An antibody against SCO5314, an uncharacterized protein from Streptomyces coelicolor, faced a chemically mixed site. Helices and loops placed charged side chains and exposed backbone beside prolines and aromatic rings, so a binder had to cover nonpolar surface without leaving buried polar groups unpaired.

Target sequence: MHHTLIVARMAPGAAPDIAKVFAESDSGELPHLVGVNRRSLFEFGDGVYLHLIESDEDPAPTIGRLTGHPEFRQVSERLEPYVSAYDPATWRGPKDAMARCFYRWERTPAG

Starting Fv: VH: EVQLVQSGAEVKKPGASVKVSCKASGYKSTILTIHWVRQAPGQGLEWIGGIDVFLGYIKYRRKFQGRVTMTADTSTSTVYMELSSLRSEDTAVYYCTRERNLFFFRYPDYWGQGTLVTVSS VL: DVQVTQSPSSLSASVGDRVTITCRSSQSLDDDFGYNQLSWYLHKPGKAPQLLIYGASLRASGVPDRFSGSGSGTDFTLTISSLQPEDFATYYCLQSLDMPFTFGQGTKVEIK

Structure prediction before any mutation:
């Protein structure tokens, strides 16, 4: 299981709008094509957007091949008023929006 | 849809300053990054610098450092570019443009109509 | 700073012609996954620049499908499959991987 955490800015009050975009997109083909098992969206403080993707493998190469897909373009267009790079001055690609995982612990289920 | 409306044409003498405005509408001001680009007669497009309206981050191209100042008024979603110590070479059409950046790509998408600045004696 | 260089500087063409413009970057514009920070613009005198292509190959909304972009890394191409009267203009590539953003010097497409 791979974890990707995207950090960005979000417009104040946009959480319901962003959730609706993904609720509709997640009913389509994109999650299956990327291999997404779980998506969680968080708002923190004054407009910090946190997006956790749990997937079978690193989604970045697969998403790169899907940037022309109609559903991906639609999500991008619909998110445009609500989400943008966290720090435009230092951003040089999607990797600069992804948090580094430096620790993980997981409870092993009994039996 | 974002619209960028710039202030009108200006005629200035060498050594003066000019301040060009760019008002964004149809978009919330908390996520707005504006770049300034100019085109001198017979020349190509040249990036001058950029400013994030809400966060206040600013970058200038090195050749304009010390002569250019970019500011923003978040209450009106307006960005200003001031260029000082004007020379005849600064005669150009000045454009503001919005940066779209959604995770995977960034690029100017919407542009203002341009502001002609003429520097002549 | 990242530099981009266009070729040719100008060309003459007729309506209906296929036109190809190249853009070469001094550094790779992707992150090894195909996220190329390269865009193409059309510019006519007295008008604002108009976005045609972003991400090297993705057509902006409302742009006719005769415009296409290709390439990755350092070498990129804009193709106009069948030139129309409104396509006579100057074309620019732009790298936006790193600030300062830098434009190619422009390619003027003139009516023959």
């Amino acid at each position: 299981m791979h974890h990707t955490l995207i950090v960005a800015r979000m417009a104040p009050g946009a959480a319901p709008d962003i959730a609706k975009v993904f609720a509709e997109s997640d009913s389509g083909e994109l999650p299956h094509l990327v291999g997404v098992n779980r998506r969680s969206l968080f708002e923190f403080g004054d407009g910090v957007y946190l997006h956790l993707i749990e997937s079978d493998e690193d989604p970045a190469p697969t998403i790169g091949r899907l940037t022309g897909h109609p559903e991906f373009r639609q999500v991008s267009e619909r998110l445009e008023p609500y989400v943008s790079a966290y720090d435009p001055a230092t951003w040089r690609g999607p990797k600069d929006a992804m948090a580094r995982c430096f620790y993980r612990w997981e409870r092993t289920p009994a039996g | 849809e974002v619209q960028l409306v710039q202030s009108g044409a200006e005629v200035k003498k060498p050594g003066a300053s000019v301040k060009v405005s760019c008002k964004a509408s149809g978009y919330k001001s908390t996520i707005l990054t504006i770049h300034w680009v100019r085109q001198a007669p017979g020349q190509g497009l040249e990036w001058i610098g950029g400013i994030d309206v809400f966060l206040g981050y600013i970058k200038y191209r090195r050749k304009f450092q010390g002569r250019v100042t970019m500011t923003a008024d978040t209450s009106t979603s307006t960005v200003y570019m001031e260029l000082s110590s004007l020379r005849s070479e600064d005669t150009a059409v000045y454009y503001c443009t919005r940066e779209r950046n959604l995770f995977f790509f960034r690029y100017p998408d919407y542009w203002g109509q341009g502001t002609l600045v003429t520097v002549s004696s | 700073d990242v530099q981009v260089t266009q070729s040719p500087s100008s060309l003459s063409a007729s309506v209906g012609d296929r036109v190809t413009i190249t853009c070469r970057s001094s550094q790779s514009l992707d992150d090894d996954f195909g996220y190329n920070q390269l865009s193409w613009y059309l510019h006519k005198p007295g008008k604002a620049p108009q976005l045609l292509i972003y991400g090297a190959s993705l057509r902006a909304s409302g742009v006719p499908d005769r415009f296409s972009g290709s390439g990755s890394g350092t070498d990129f191409t804009l193709t106009i499959s069948s030139l129309q009267p409104e396509d006579f203009a100057t074309y620019y590539c732009l790298q936006s991987l790193d600030m300062p953003f830098t434009f190619g010097q422009g390619t003027k497409v003139e009516i023959k």

All structures and binding changes here were computed predictions, not measurements. Numbering is sequential along each chain. Antibody residues carry the prefix VH or VL, and residues without one belong to the target. Each candidate was made from the current lead, initially the starting Fv, and compared with it.

## Candidate 1: VL Y35N, VL Q37M, VL D98S

Following these three mutations, the complex was predicted to be about equally stable, and none was kept. VL N35 hydrogen-bonded to T67, replacing the tyrosine's bonds to the backbone of A60 and G64. VL M37 stayed against W91, while VL S98 gave up the salt bridge to R92. The pose also shifted, so gains and losses may have cancelled.

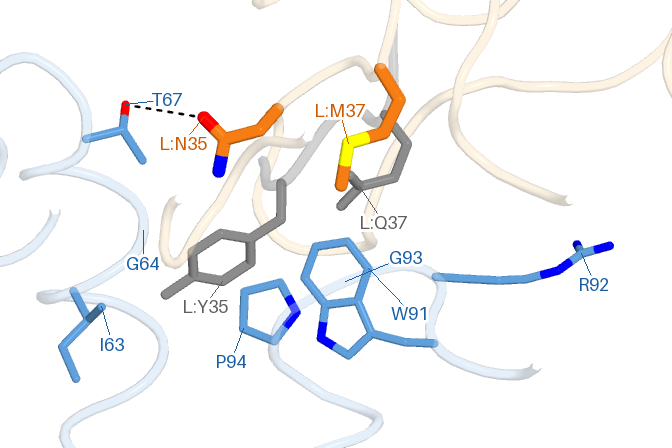
VL Y35N and VL Q37M are shown near T67, W91 and R92, with old side chains gray, new ones orange and target residues blue. The close-ups each come from a single predicted structure, whose polar contacts are dashed; a bond that most other predictions lack is treated as absent in the text.

## Candidate 2: VH F105I

Introducing VH F105I sharply decreased predicted affinity. In the current lead, this CDR-H3 phenylalanine rested on T67. The variant could not be placed reliably on the target, leaving no contacts to compare, but a branched side chain may have been a poor substitute for the flat ring.

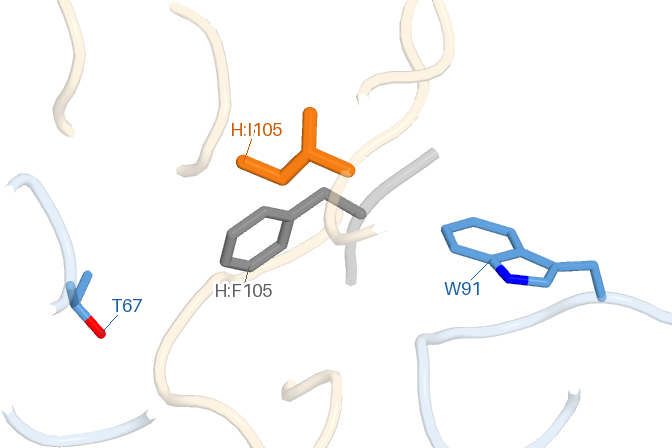
VH F105I is shown with T67 and W91.

## Candidate 3: VH N101V

The VH N101V variant's predicted affinity sank far below the current lead's. The CDR-H3 asparagine had touched A85 and W91 while its backbone hydrogen-bonded to S84. No dependable pose emerged for valine. Its branching close to the backbone may have disfavored the loop's bound shape.

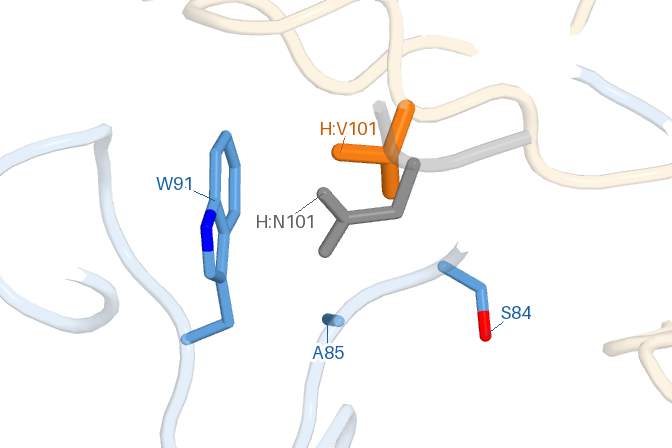
VH N101V is shown with S84, A85 and W91.

## Candidate 4: VH Y27V, VH T33I, VL A60D

With these mutations, the modelled complex was about as stable as before, and the current lead stood. VH I33 in CDR-H1 met P88 as threonine had, and neither of the other positions held a steady target contact before or after. The added hydrocarbon beside the proline brought no evident benefit in this combination.

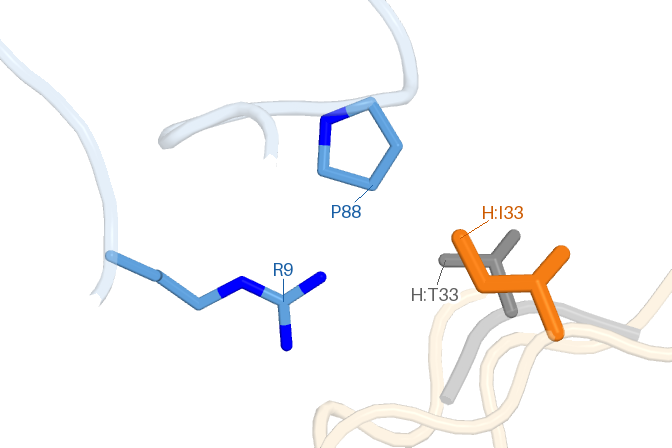
VH T33I is shown with R9 and P88.

## Candidate 5: VH I31Q

Introducing VH I31Q decreased predicted affinity. The CDR-H1 isoleucine had lain across R9, M10, A11, V83 and S84. Glutamine hydrogen-bonded to S84 and reached P88 but left the rest of that patch, and the salt bridge from VH D52 to R9 disappeared. The new bond apparently did not repay those losses.

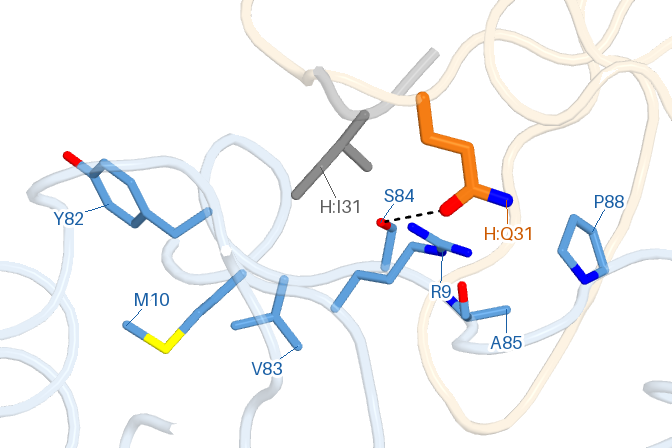
VH I31Q is shown with R9, M10, V83, S84 and P88.

## Candidate 6: VH T33W, VH Y57K, VH N101M

This variant's computed affinity fell far below the current lead's. The original residues had together covered much of the loop from S84 to W91, and their replacements yielded no credible pose. Crowding by tryptophan or loss of the asparagine could have contributed, but the effects could not be separated.

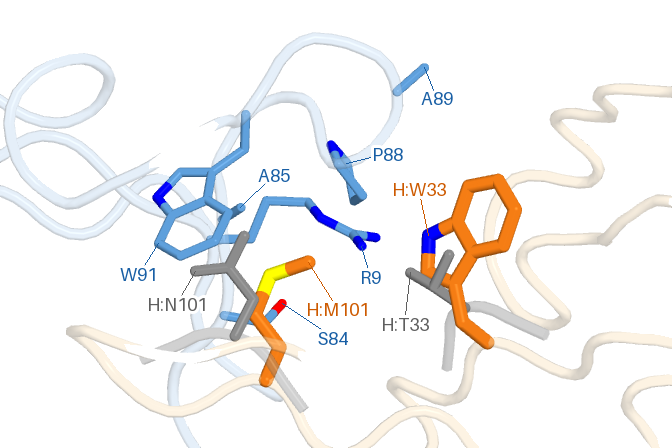
VH N101M and VH T33W are shown with S84, A85, P88 and W91.

## Candidate 7: VH D52F, VL Y35L

Following this pair of mutations, predicted stability was about the same, and neither was retained. In CDR-H2, VH F52 exchanged the R9 salt bridge for contact with P88. VL L35 still touched G64 and T67 but lacked the tyrosine's hydrogen bonds. Those polar interactions therefore seemed replaceable.

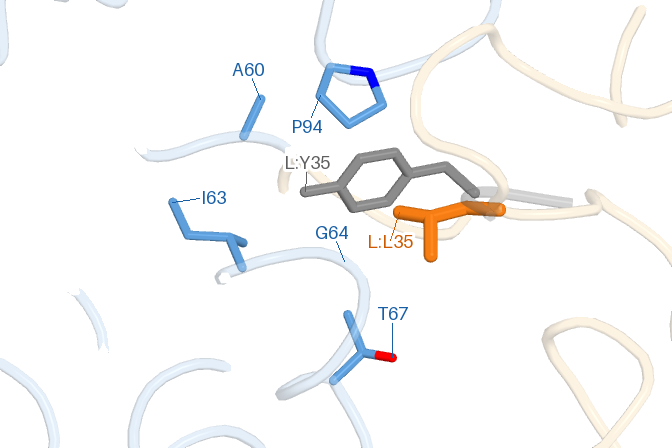
VL Y35L is shown with A60, G64 and T67.

## Candidate 8: VH I31M

Introducing VH I31M left predicted affinity essentially unchanged, so isoleucine stayed. Methionine preserved the contacts with R9, M10, A11 and S84, though not V83. Set beside the glutamine result, this suggested that the patch suited a nonpolar chain without requiring isoleucine's exact shape.

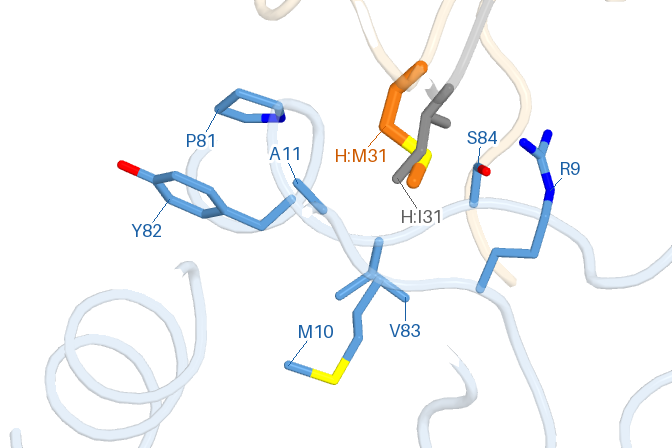
VH I31M is shown with R9, M10, A11, V83 and S84.

## Candidate 9: VH K59G, VH N101I, VL R59Q

This variant's expected affinity dropped below the current lead's. VH I101 kept contact with A85 and W91 but lost the backbone hydrogen bond to S84. VL Q59 preserved its own backbone bond to R73, and VH position 59 had no steady contact either way. The earlier valine result made VH N101I the likeliest cause, although it was not isolated.

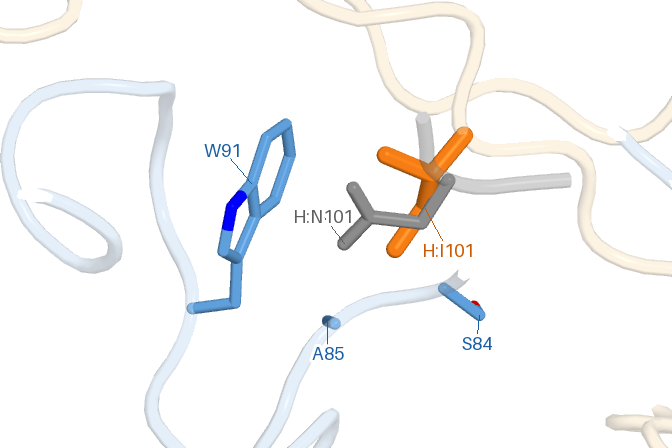
VH N101I is shown with S84, A85 and W91.

## Candidate 10: VL Y35N

Following VL Y35N alone, the complex was predicted to be more stable, and this variant became the current lead. The CDR-L1 tyrosine had bonded to the backbone of A60 and G64 and touched I63, T67 and P94. Asparagine engaged only T67, adding a hydrogen bond there. Elsewhere, VH S29 bonded to the P81 backbone and VH L55 met P88, while VH T30 lost its bond to R9. The smaller polar residue may have let the Fv settle better, a benefit perhaps masked by the other mutations in candidate 1.

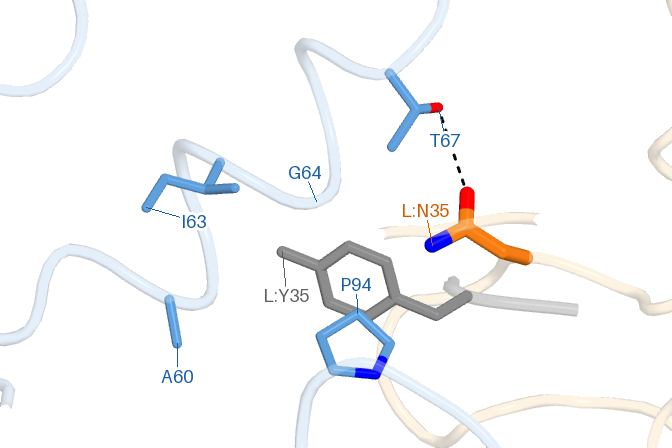
VL Y35N is shown with A60, I63, G64, T67 and P94.

## Candidate 11: VH Y57F, VL F33L

Introducing these two mutations lowered predicted affinity. VH F57 in CDR-H2 touched P88 and A89, where the current lead's tyrosine had no steady contact. VL L33 in CDR-L1 retained A60, P94 and K95 but no longer reached M98. The salt bridge from VH D52 to R9 also went. This pair alone could not show which mutation was responsible.

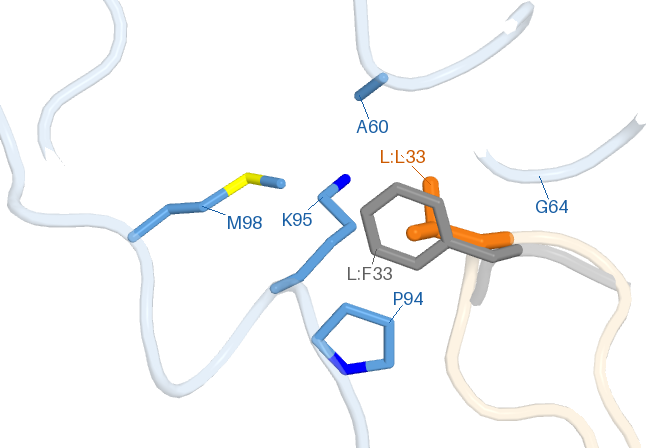
VL F33L is shown with A60, P94, K95 and M98.

## Candidate 12: VL F33L

The VL F33L variant's predicted affinity stayed about level with the current lead's, and it was not adopted. Leucine again kept the phenylalanine's partners except M98. The ring thus appeared dispensable, which pointed to VH Y57F as the probable liability in the preceding pair.

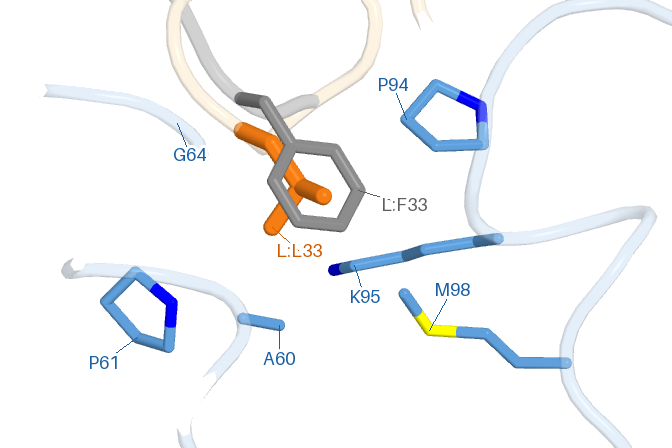
VL F33L is shown with A60, P61, P94, K95 and M98.

## Candidate 13: VH I31N, VH F104V, VL F33L

After these mutations, the modelled complex was about equally stable, and the current lead remained. VH N31 moved from M10 and A11 toward E80 and P81, bonding to the E80 backbone. VH V104 in CDR-H3 kept T67, F72 and P94 but lost I63 and G64, while VL L33 touched only A60 and K95. New hydrogen bonds elsewhere, to S76 and the R92 backbone, may have offset the reduced packing.

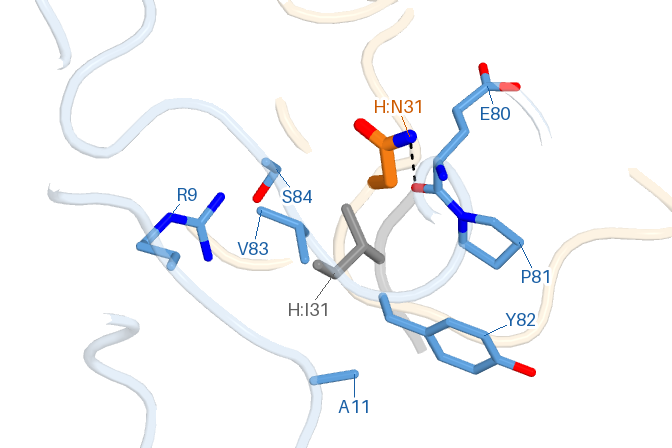
VH I31N is shown with A11, E80, P81 and S84.

## Candidate 14: VH N101I, VH R106F

Introducing this CDR-H3 pair greatly decreased predicted affinity, and no reliable pose was found. VH R106 had lain against W91 and hydrogen-bonded to the backbone of P88 and W91, bonds that a phenylalanine side chain cannot make. VH N101 only grazed the target in the current lead, but may still have shaped its loop. Either mutation could have caused the drop.

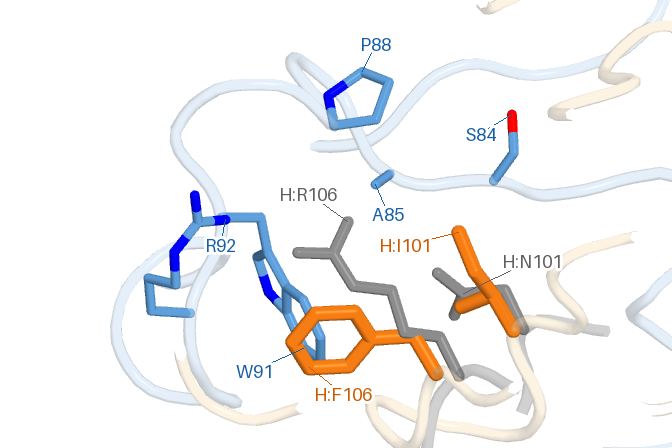
VH R106F and VH N101I are shown with S84, A85, P88 and W91.

## Candidate 15: VH E99Q, VH F104A, VL L97Y

This variant's predicted affinity rose far above the current lead's, and all three mutations were carried forward. VH Q99, like the glutamate, scarcely touched E80, but removing a negative charge may have eased repulsion. VH A104 kept T67 and P94 while giving up I63, G64 and F72, possibly leaving CDR-H3 more room. VL Y97 in CDR-L3 lay against R92 as leucine had, offering an aromatic face of the kind arginine often favors. Elsewhere, VH Y57 gained contact with P88 and A89. No single mutation could be credited.

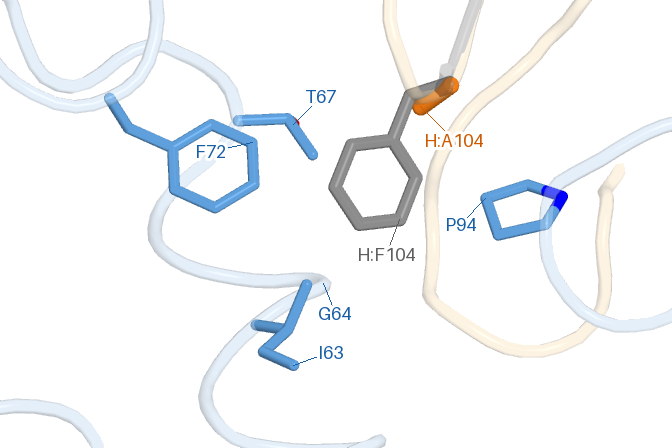
VH F104A is shown with I63, G64, T67, F72 and P94.

## Candidate 16: VH Y57F

Following VH Y57F, the complex was predicted to be less stable, in agreement with candidate 11. Both rings touched P88 and A89, so the local contacts did not explain the value of the hydroxyl. More distant contacts, from VH F105 to T67 and VL L58 to G68, were lost, hinting at an indirect effect.

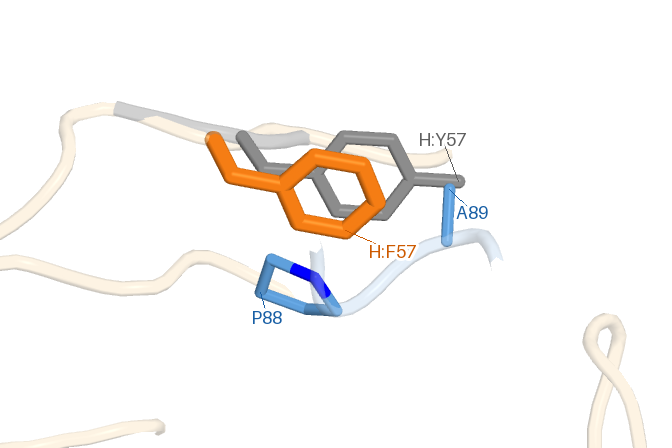
VH Y57F is shown with P88 and A89.

## Candidate 17: VH I31Y

Introducing VH I31Y cut predicted affinity steeply. In the current lead, isoleucine rested on Y82, V83 and S84. Tyrosine hydrogen-bonded to R9 and the M10 backbone but left Y82 and V83, and VH S29 lost its hold on P81. The bulky ring may have displaced CDR-H1 at a cost greater than its new bonds could recover.

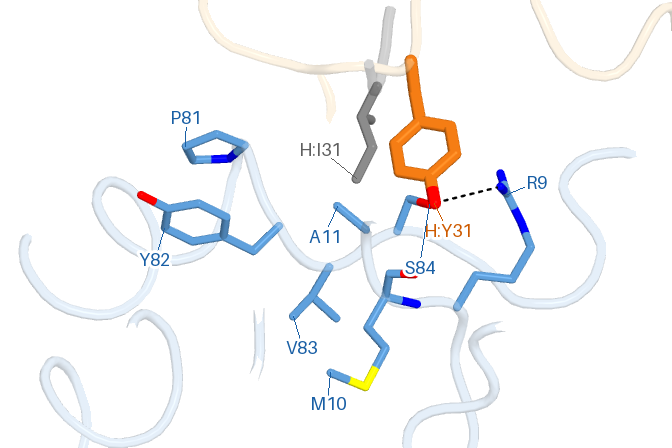
VH I31Y is shown with R9, M10, P81, Y82, V83 and S84.

## Candidate 18: VL D32G, VL F33L

This variant's computed affinity climbed above that of the current lead, which it replaced. VL G32 gave up a salt bridge to K95, and VL L33 kept A60 and K95 while losing P94 and M98. These local losses did not explain the gain. Glycine may have let CDR-L1 relax, as VL D31 now met G93, and the VH F103 backbone also gained a bond to S76. VL F33L alone had been neutral, but in an earlier background, so the credit stayed with the pair.

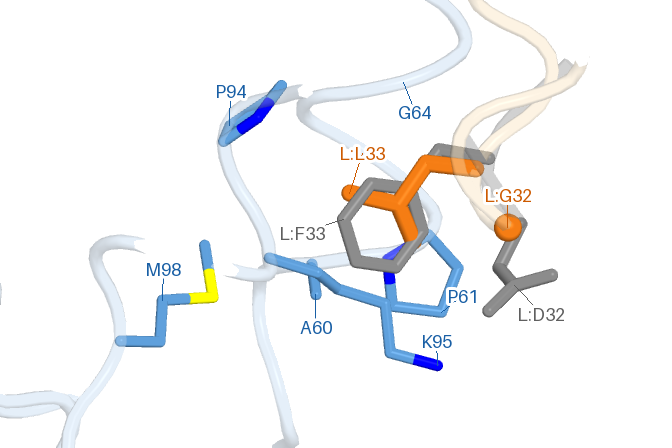
VL F33L and VL D32G are shown with A60, P94, K95 and M98.

## Candidate 19: VH R106Y, VL Y54E

Following these mutations, the modelled complex was less stable, and neither was kept. VH Y106 remained against W91 but lost the arginine's bonds to the backbone of P88 and W91. In the framework, VL E54 replaced a hydrogen bond to R73 with a salt bridge. The lost backbone bonds plausibly outweighed the new charge pair, although neither mutation was tested alone.

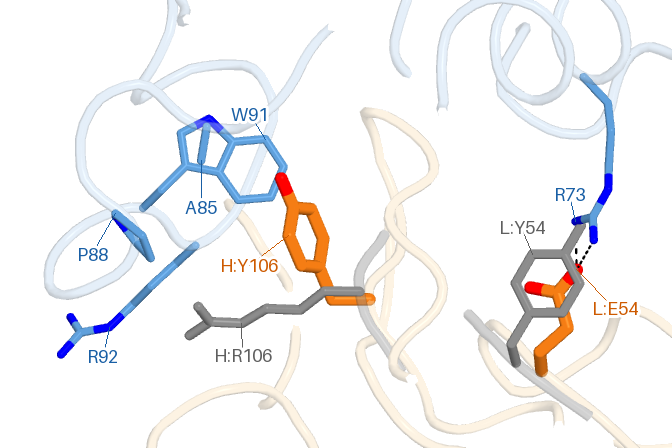
VH R106Y and VL Y54E are shown with R73, P88 and W91.

## The best design and what the site favored

Candidate 18 was the best overall, with predicted binding far stronger than the starting Fv's. It carried VH E99Q, VH F104A, VL D32G, VL F33L, VL Y35N and VL L97Y.

Final Fv: VH: EVQLVQSGAEVKKPGASVKVSCKASGYKSTILTIHWVRQAPGQGLEWIGGIDVFLGYIKYRRKFQGRVTMTADTSTSTVYMELSSLRSEDTAVYYCTRQRNLFAFRYPDYWGQGTLVTVSS VL: DVQVTQSPSSLSASVGDRVTITCRSSQSLDDGLGNNQLSWYLHKPGKAPQLLIYGASLRASGVPDRFSGSGSGTDFTLTISSLQPEDFATYYCLQSYDMPFTFGQGTKVEIK

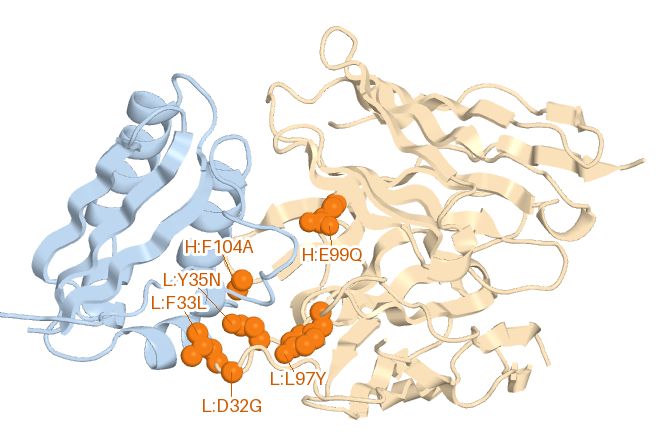
The final complex is shown with the target pale blue, the binder pale orange and side chains that differ from the start as orange spheres.

CDR-H3 carried the center of this confidently modelled interface. VH F103 lay among I6, I63, F72 and P94, and VH R100 paired with E80, although neither was varied. The predictions favored phenylalanine at VH 105 against T67, asparagine at VH 101, and probably arginine at VH 106 to bond with the backbone of P88 and W91.

Around that center, they favored an aliphatic side chain at VH 31 beside V83 and S84, tyrosine at VH 57 over P88 and A89, and a small hydrogen-bonding asparagine at VL 35 facing T67. Neutral VH Q99, small VH A104 and aromatic VL Y97 were supported as a set, as were VL G32 and VL L33.

The changes to avoid, on these predictions, were hydrophobic replacements for VH N101, isoleucine at VH 105, glutamine or tyrosine at VH 31, phenylalanine at VH 57 and, less certainly, aromatic replacements for VH R106. An added hydrogen bond or salt bridge was an unreliable guide: the favored designs kept the CDR-H3 anchors while carrying smaller side chains beside them and in CDR-L1.